The target is a flavodoxin-like domain-containing protein from Ligilactobacillus pobuzihii, and the binder is a nanobody.

Target sequence: MIAVRYSSKSGNTEKVANLIGEKLGVKAASIEEPLPDKADKLYLGGAVHGKMYADLRKYAEKIDPSQVDEVFMFGTSGGAFSIKTEFTKALDKSGVKIGDESLFLHGFAPKIKADLNDKQVEELTAFVDATK

Starting nanobody: QVQLQESGGGLVQAGGSLRLSCAASGSISGFNEMDWDRQAPGKQRELVATIISDGSTGYADSVKGRFTISRDNAKNTVYLQMNSLKPEDTAVYYCNAYRIDDDDKEYLYWGQGTQVTVSS

The site consists mostly of target loops: K9, V48 to Y53, G78 to F81, and G107 to I112, alongside helical A54 and D55. Residues are numbered sequentially along each chain, without an antibody numbering scheme. All structures and effects on binding described here are computed, and none is measured at the bench. Each candidate is compared with the baseline, the best design so far.

## Candidate 1

What does the mutation N32D do in the nanobody's CDR1?

Prediction: It is predicted to boost binding and becomes the baseline. N32 rests against target G50, while D32 also reaches K51, and binder I100 gains a backbone hydrogen bond to that lysine. A negative charge probably suits this positive neighbour.

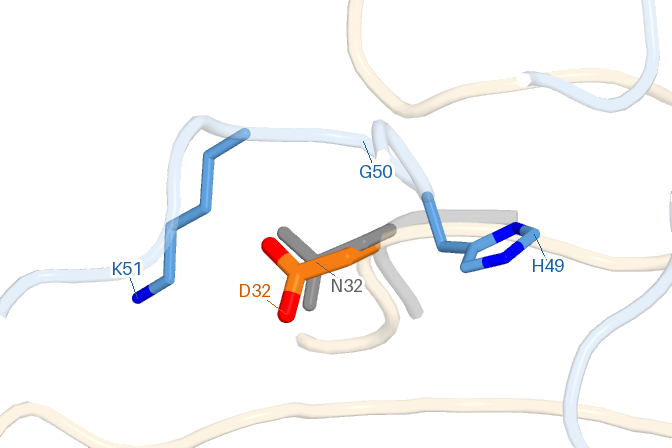
N32D is shown with the old side chain in gray, the new one in orange, and target H49, G50 and K51 in blue. Only one of the repeated predictions is pictured each time, with dashes for its possible hydrogen bonds; the text counts only contacts that most of the models share.

## Candidate 2

How does the CDR1 pair F31I and D32N fare?

Prediction: It scores below the baseline. Neither residue at position 31 holds a steady target contact. Restoring N32 gives up its contact with target K51 and the backbone hydrogen bond from binder I100. That reversal could explain the result, leaving the effect of F31I unknown.

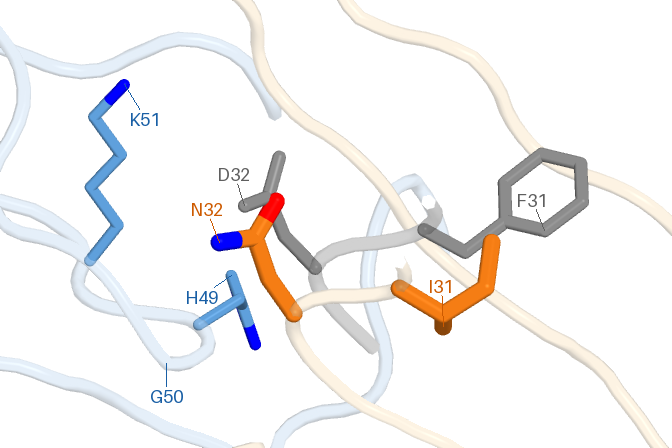
F31I and D32N appear with target H49, G50 and K51.

## Candidate 3

What follows from D32F in CDR1?

Prediction: Predicted affinity is far lower. D32 touches target G50 and K51, but the variant cannot be placed reliably, so its contacts are unknown. A bulky, uncharged ring may fit poorly beside the lysine.

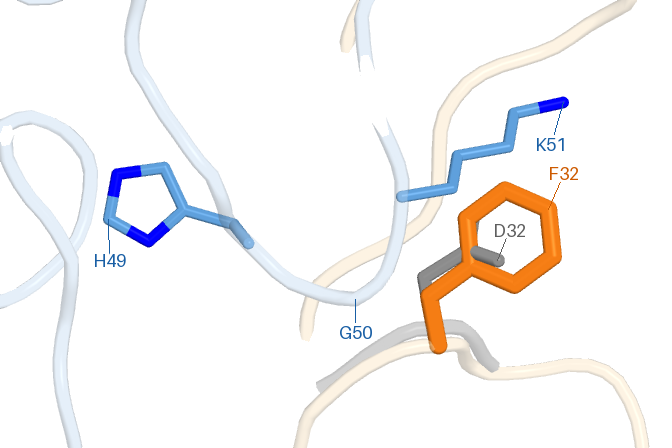
D32F is drawn with target H49, G50 and K51.

## Candidate 4

Does D35S, also in CDR1, change anything?

Prediction: It underperforms in silico. D35 only grazes target A109 and P110, and the shorter serine makes no lasting contact. Binder E33 also loses touch with P110, suggesting looser packing against this loop.

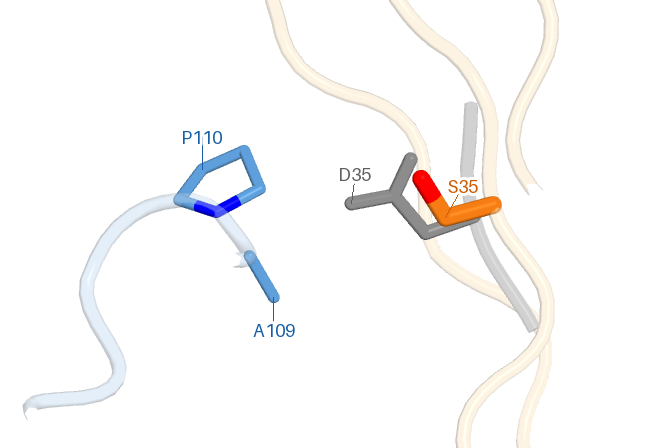
D35S appears with target A109 and P110.

## Candidate 5

What is the effect of I100F in CDR3?

Prediction: The design is predicted to bind better, and F100 joins D32 in the baseline. The ring keeps isoleucine's contacts with target K51 and Y53 and adds M52, probably covering the loop more fully. The salt bridge to K51 passes from binder D102 to D32, and binder Y98 gains packing against Y53, although D32 leaves target G50 and binder D104 stops packing against target K9.

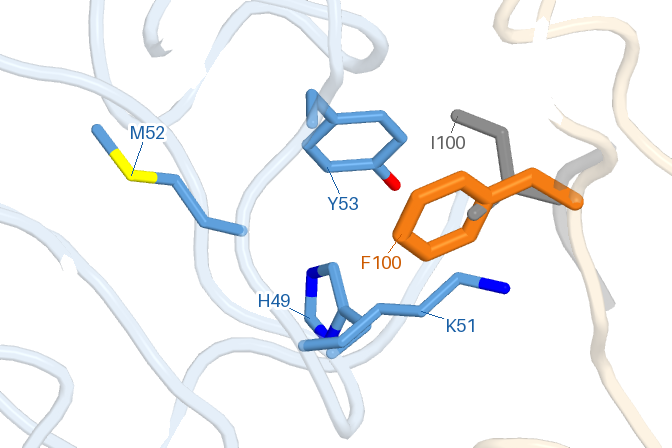
I100F is shown with target H49, K51, M52 and Y53.

## Candidate 6

How does the CDR3 mutation Y98R compare?

Prediction: It scores far below the baseline. Y98 lies against target H49, Y53 and P110 and hydrogen-bonds to Y53. No dependable pose emerges with arginine, whose flexible, charged side chain may be a poor match for this cluster of rings.

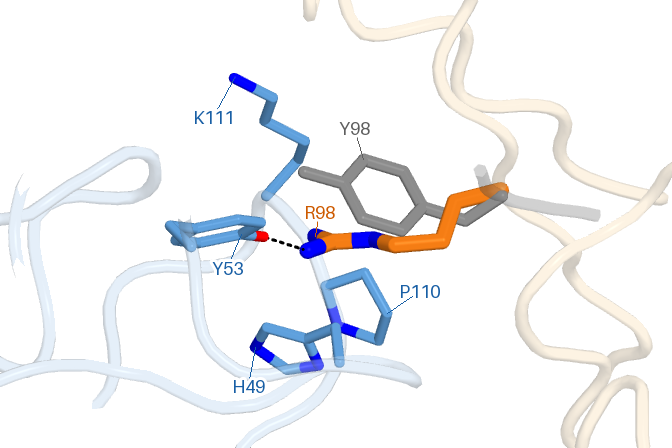
Y98R appears with target H49, Y53, P110 and K111.

## Candidate 7

What happens with E33A in CDR1 plus F100Y in CDR3?

Prediction: The pair is predicted to diminish binding greatly. In the baseline, E33 hydrogen-bonds to target H49 and touches P110, while F100 covers target K51 to Y53. Alanine removes a hydrogen-bonding group and tyrosine adds a hydroxyl, but the resulting arrangement is uncertain and neither mutation can be blamed alone.

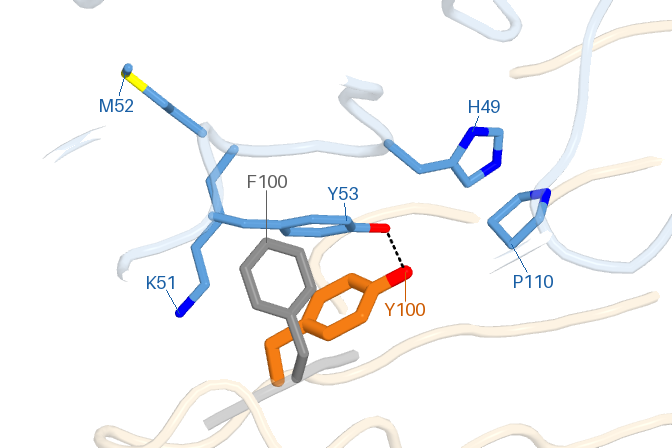
F100Y is drawn with target H49, K51, M52, Y53 and P110.

## Candidate 8

Where does I52W, in CDR2, leave the design?

Prediction: It underperforms by a wide margin in silico. I52 sits against target G50 and F81. Tryptophan may be too large for that space, though there is no trustworthy pose to confirm this.

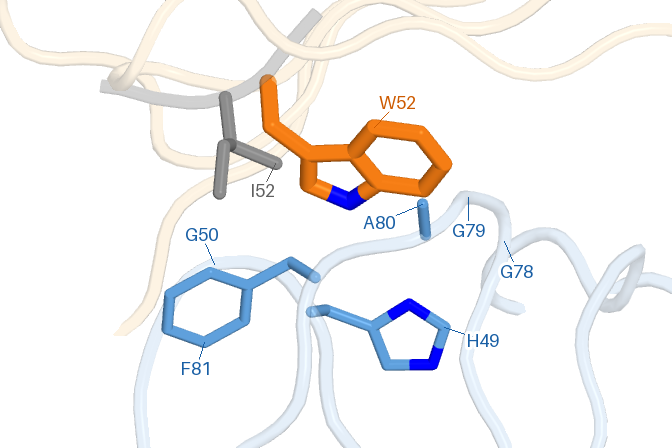
I52W appears with target H49, G50 and G78 to F81.

## Candidate 9

What do T50M and G58Y do together in CDR2?

Prediction: Predicted affinity is lower. M50 keeps threonine's contact with target G78 but trades F81 for A109. G58 merely brushes target G79 and F81, whereas Y58 meets G78, G79, H106 and G107. Elsewhere, binder L47, Y98 and E106 lose packing against target G78, Y53 and K9, respectively. The new contacts may come at the expense of the wider fit, and the two mutations' effects cannot be separated.

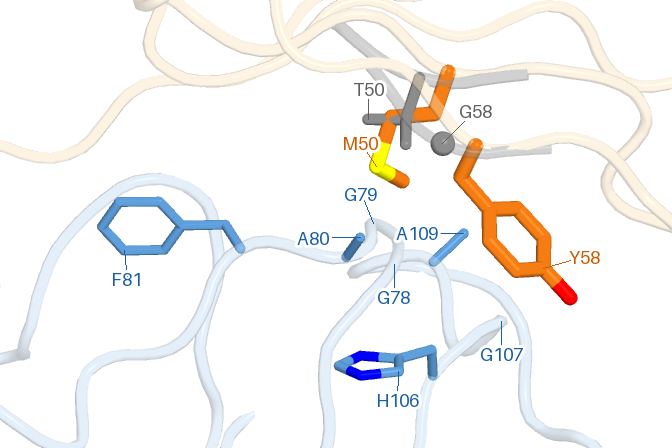
T50M and G58Y are shown with target G78 to F81, H106, G107 and A109.

## Candidate 10

How does the design respond to F100Q in CDR3?

Prediction: It is predicted to bind far worse. Glutamine still touches target K51 and hydrogen-bonds to the M52 backbone, but loses the ring's packing against M52 and Y53. Binder D32 loses its salt bridge and binder E33 its hydrogen bond to target H49. New salt bridges from binder D104 to target R57 and K58 apparently do not compensate.

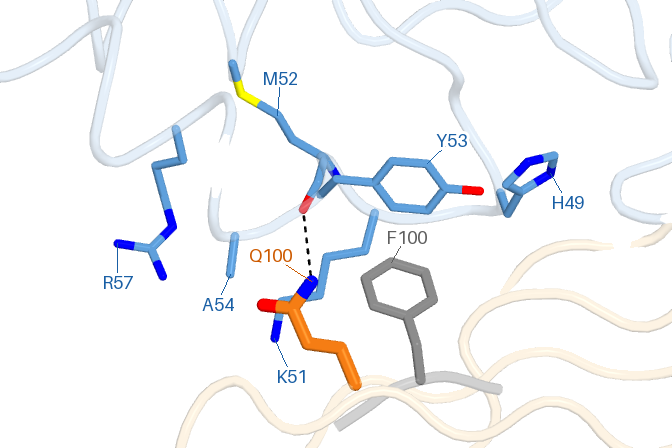
F100Q appears with target H49, K51 to A54 and R57.

## Candidate 11

What comes of D32W in CDR1?

Prediction: It scores far below the baseline. Tryptophan cannot form the salt bridge that D32 now makes with target K51, and the variant's placement is unresolved. As with phenylalanine, added bulk and lost charge are plausible causes.

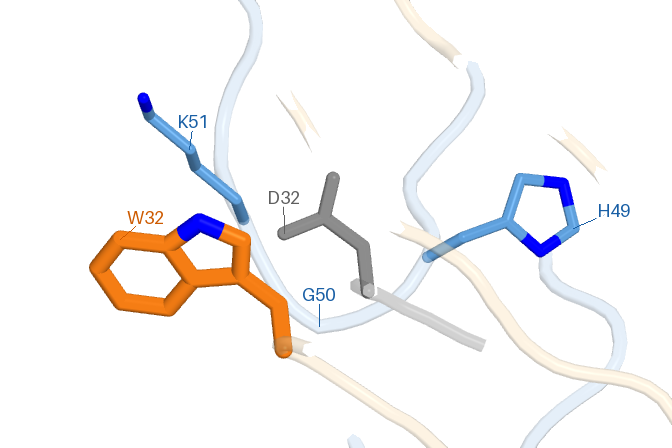
D32W is drawn with target H49, G50 and K51.

## Candidate 12

How does CDR3 respond to D104Y with L108K?

Prediction: Predicted affinity is much lower. D104 touches target Y53 and hydrogen-bonds to the backbone of A54 and D55, despite D55's like charge. L108 leans on target K111. The variant has no reliable pose, and lost hydrogen bonds, repulsion between lysines, or both could be responsible.

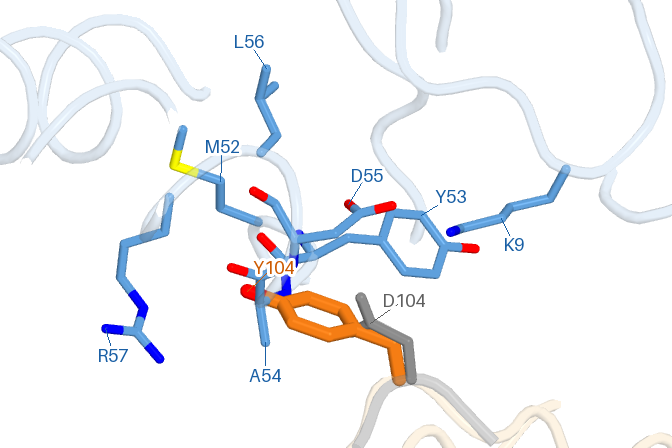
D104Y, with the variant laid onto the earlier design's pose, appears with target K9 and M52 to R57.

## Candidate 13

What does the CDR3 mutation E106R do?

Prediction: It is predicted to diminish binding sharply. E106 forms a salt bridge with target K111 and touches K9. Arginine would probably be repelled by both lysines, although its contacts cannot be established.

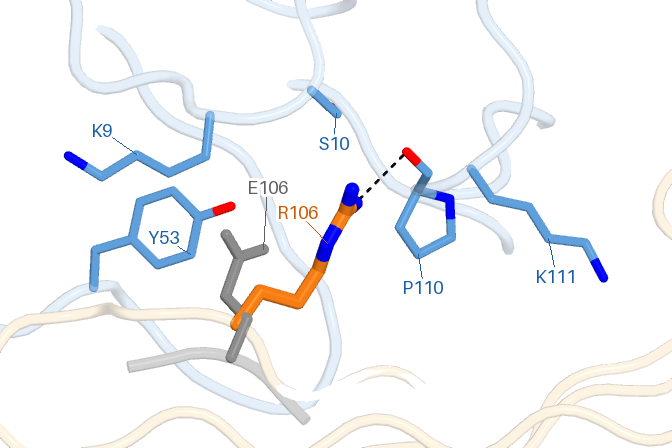
E106R is shown with target K9, S10, Y53, P110 and K111.

## Candidate 14

How does F100A in CDR3 fare?

Prediction: It underperforms heavily in silico. Alanine keeps the backbone hydrogen bond to target K51 and a contact with Y53, but no longer packs against K51 or M52. Even with binder L108 newly reaching target P110, the missing nonpolar surface seems costly.

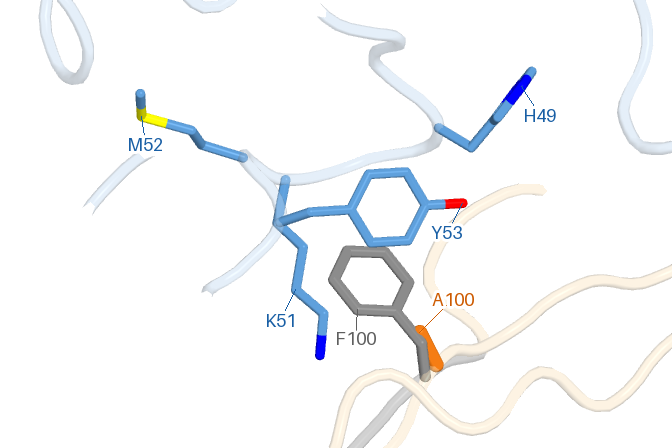
F100A appears with target H49, K51, M52 and Y53.

## Candidate 15

What is the result of E33P in CDR1?

Prediction: The design is predicted to bind far worse. Proline cannot reproduce glutamate's hydrogen bond to target H49, and may reshape CDR1 where it meets H49 and P110. The modelled complex is too uncertain to distinguish these explanations.

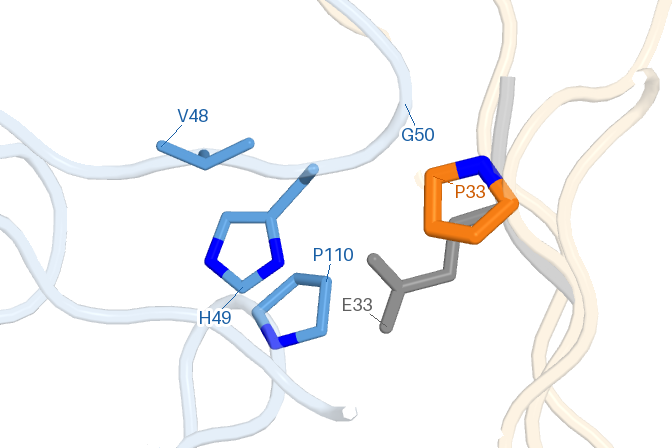
E33P, with the variant overlaid on the earlier design's pose, is drawn with target V48, H49, G50 and P110.

## Candidate 16

Does I52L in CDR2 make a difference?

Prediction: It scores far below the baseline. Leucine keeps isoleucine's contact with target F81 but loses G50, and binder T50 parts from target G78. Since the two side chains are the same size, their branching probably matters here.

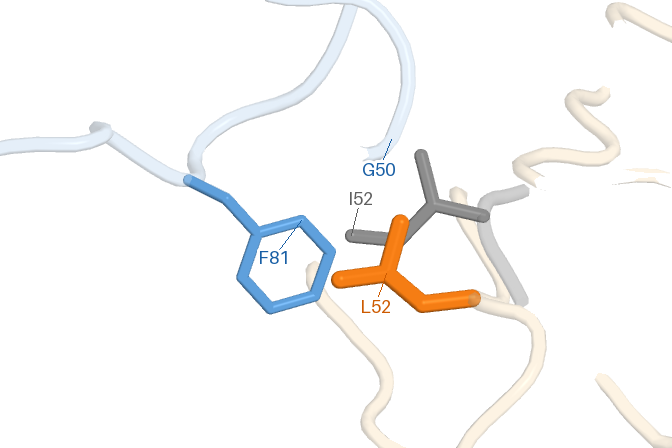
I52L appears with target G50 and F81.

## Candidate 17

What happens with D35Y in CDR1 plus Y98F in CDR3?

Prediction: The pair outperforms the baseline in silico, and both mutations are kept. Where D35 hardly reaches the target, Y35 lies against A109, P110 and I112 and hydrogen-bonds to the P110 backbone. F98 retains target H49 and P110 but loses its packing and hydrogen bond with Y53, both of which binder E106 now supplies. Binder F100 gains target H49, while binder R45 loses target I112. Fuller coverage around P110 is a plausible benefit, but neither mutation is tested alone.

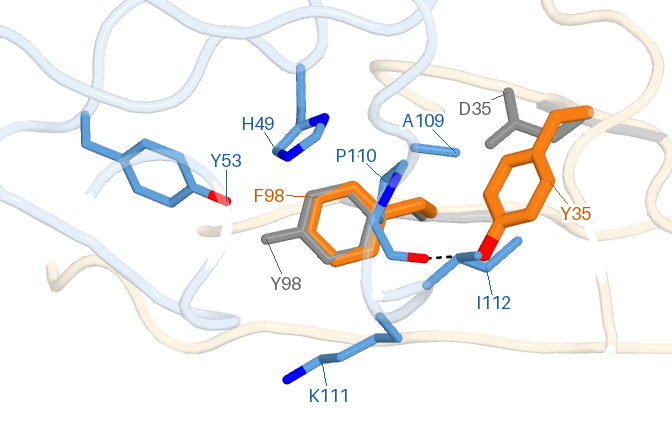
D35Y and Y98F are shown with target H49, Y53 and A109 to I112.

## The resulting design

Candidate 17 is the best overall. It carries N32D, D35Y, Y98F and I100F, and its predicted affinity is far higher than the starting nanobody's.

Final sequence: QVQLQESGGGLVQAGGSLRLSCAASGSISGFDEMYWDRQAPGKQRELVATIISDGSTGYADSVKGRFTISRDNAKNTVYLQMNSLKPEDTAVYYCNAFRFDDDDKEYLYWGQGTQVTVSS

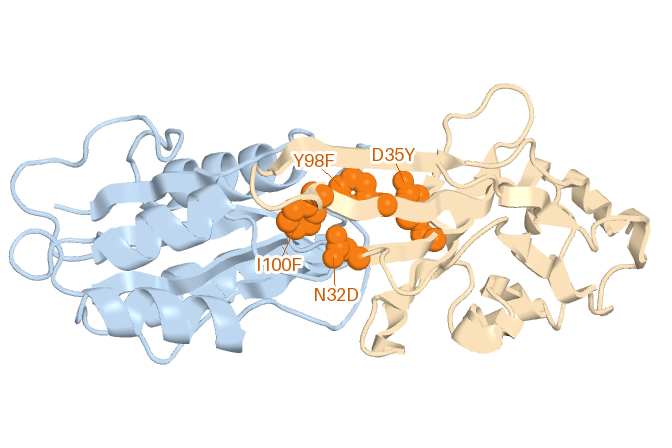
The final complex shows the target in pale blue and the binder in pale orange, with the side chains from N32D, D35Y, Y98F and I100F as orange spheres.

The predictions favor an aromatic centre on the binder: F100 across target H49 and K51 to Y53, F98 against H49 and P110, and Y35 along A109, P110 and I112. The last two choices are supported only as a pair. Around this centre they favor acidic side chains, with binder D32 facing target K51, E33 facing H49, and E106 facing K9 and K111. Binder D104, against the target's A54 and D55 backbone, and L108, against target K111, look worth keeping, though they are only changed together. In CDR2, isoleucine at 52 is preferred against target G50 and F81, with binder T50 beside it.

The predictions argue against large aromatics at binder position 32, proline at 33, serine at 35, leucine or tryptophan at 52, arginine at 98 or 106, alanine or glutamine at 100, and the combined bulk of M50 and Y58. Overall, they favor closely fitted nonpolar side chains on the target's loops and negative charge near its lysines.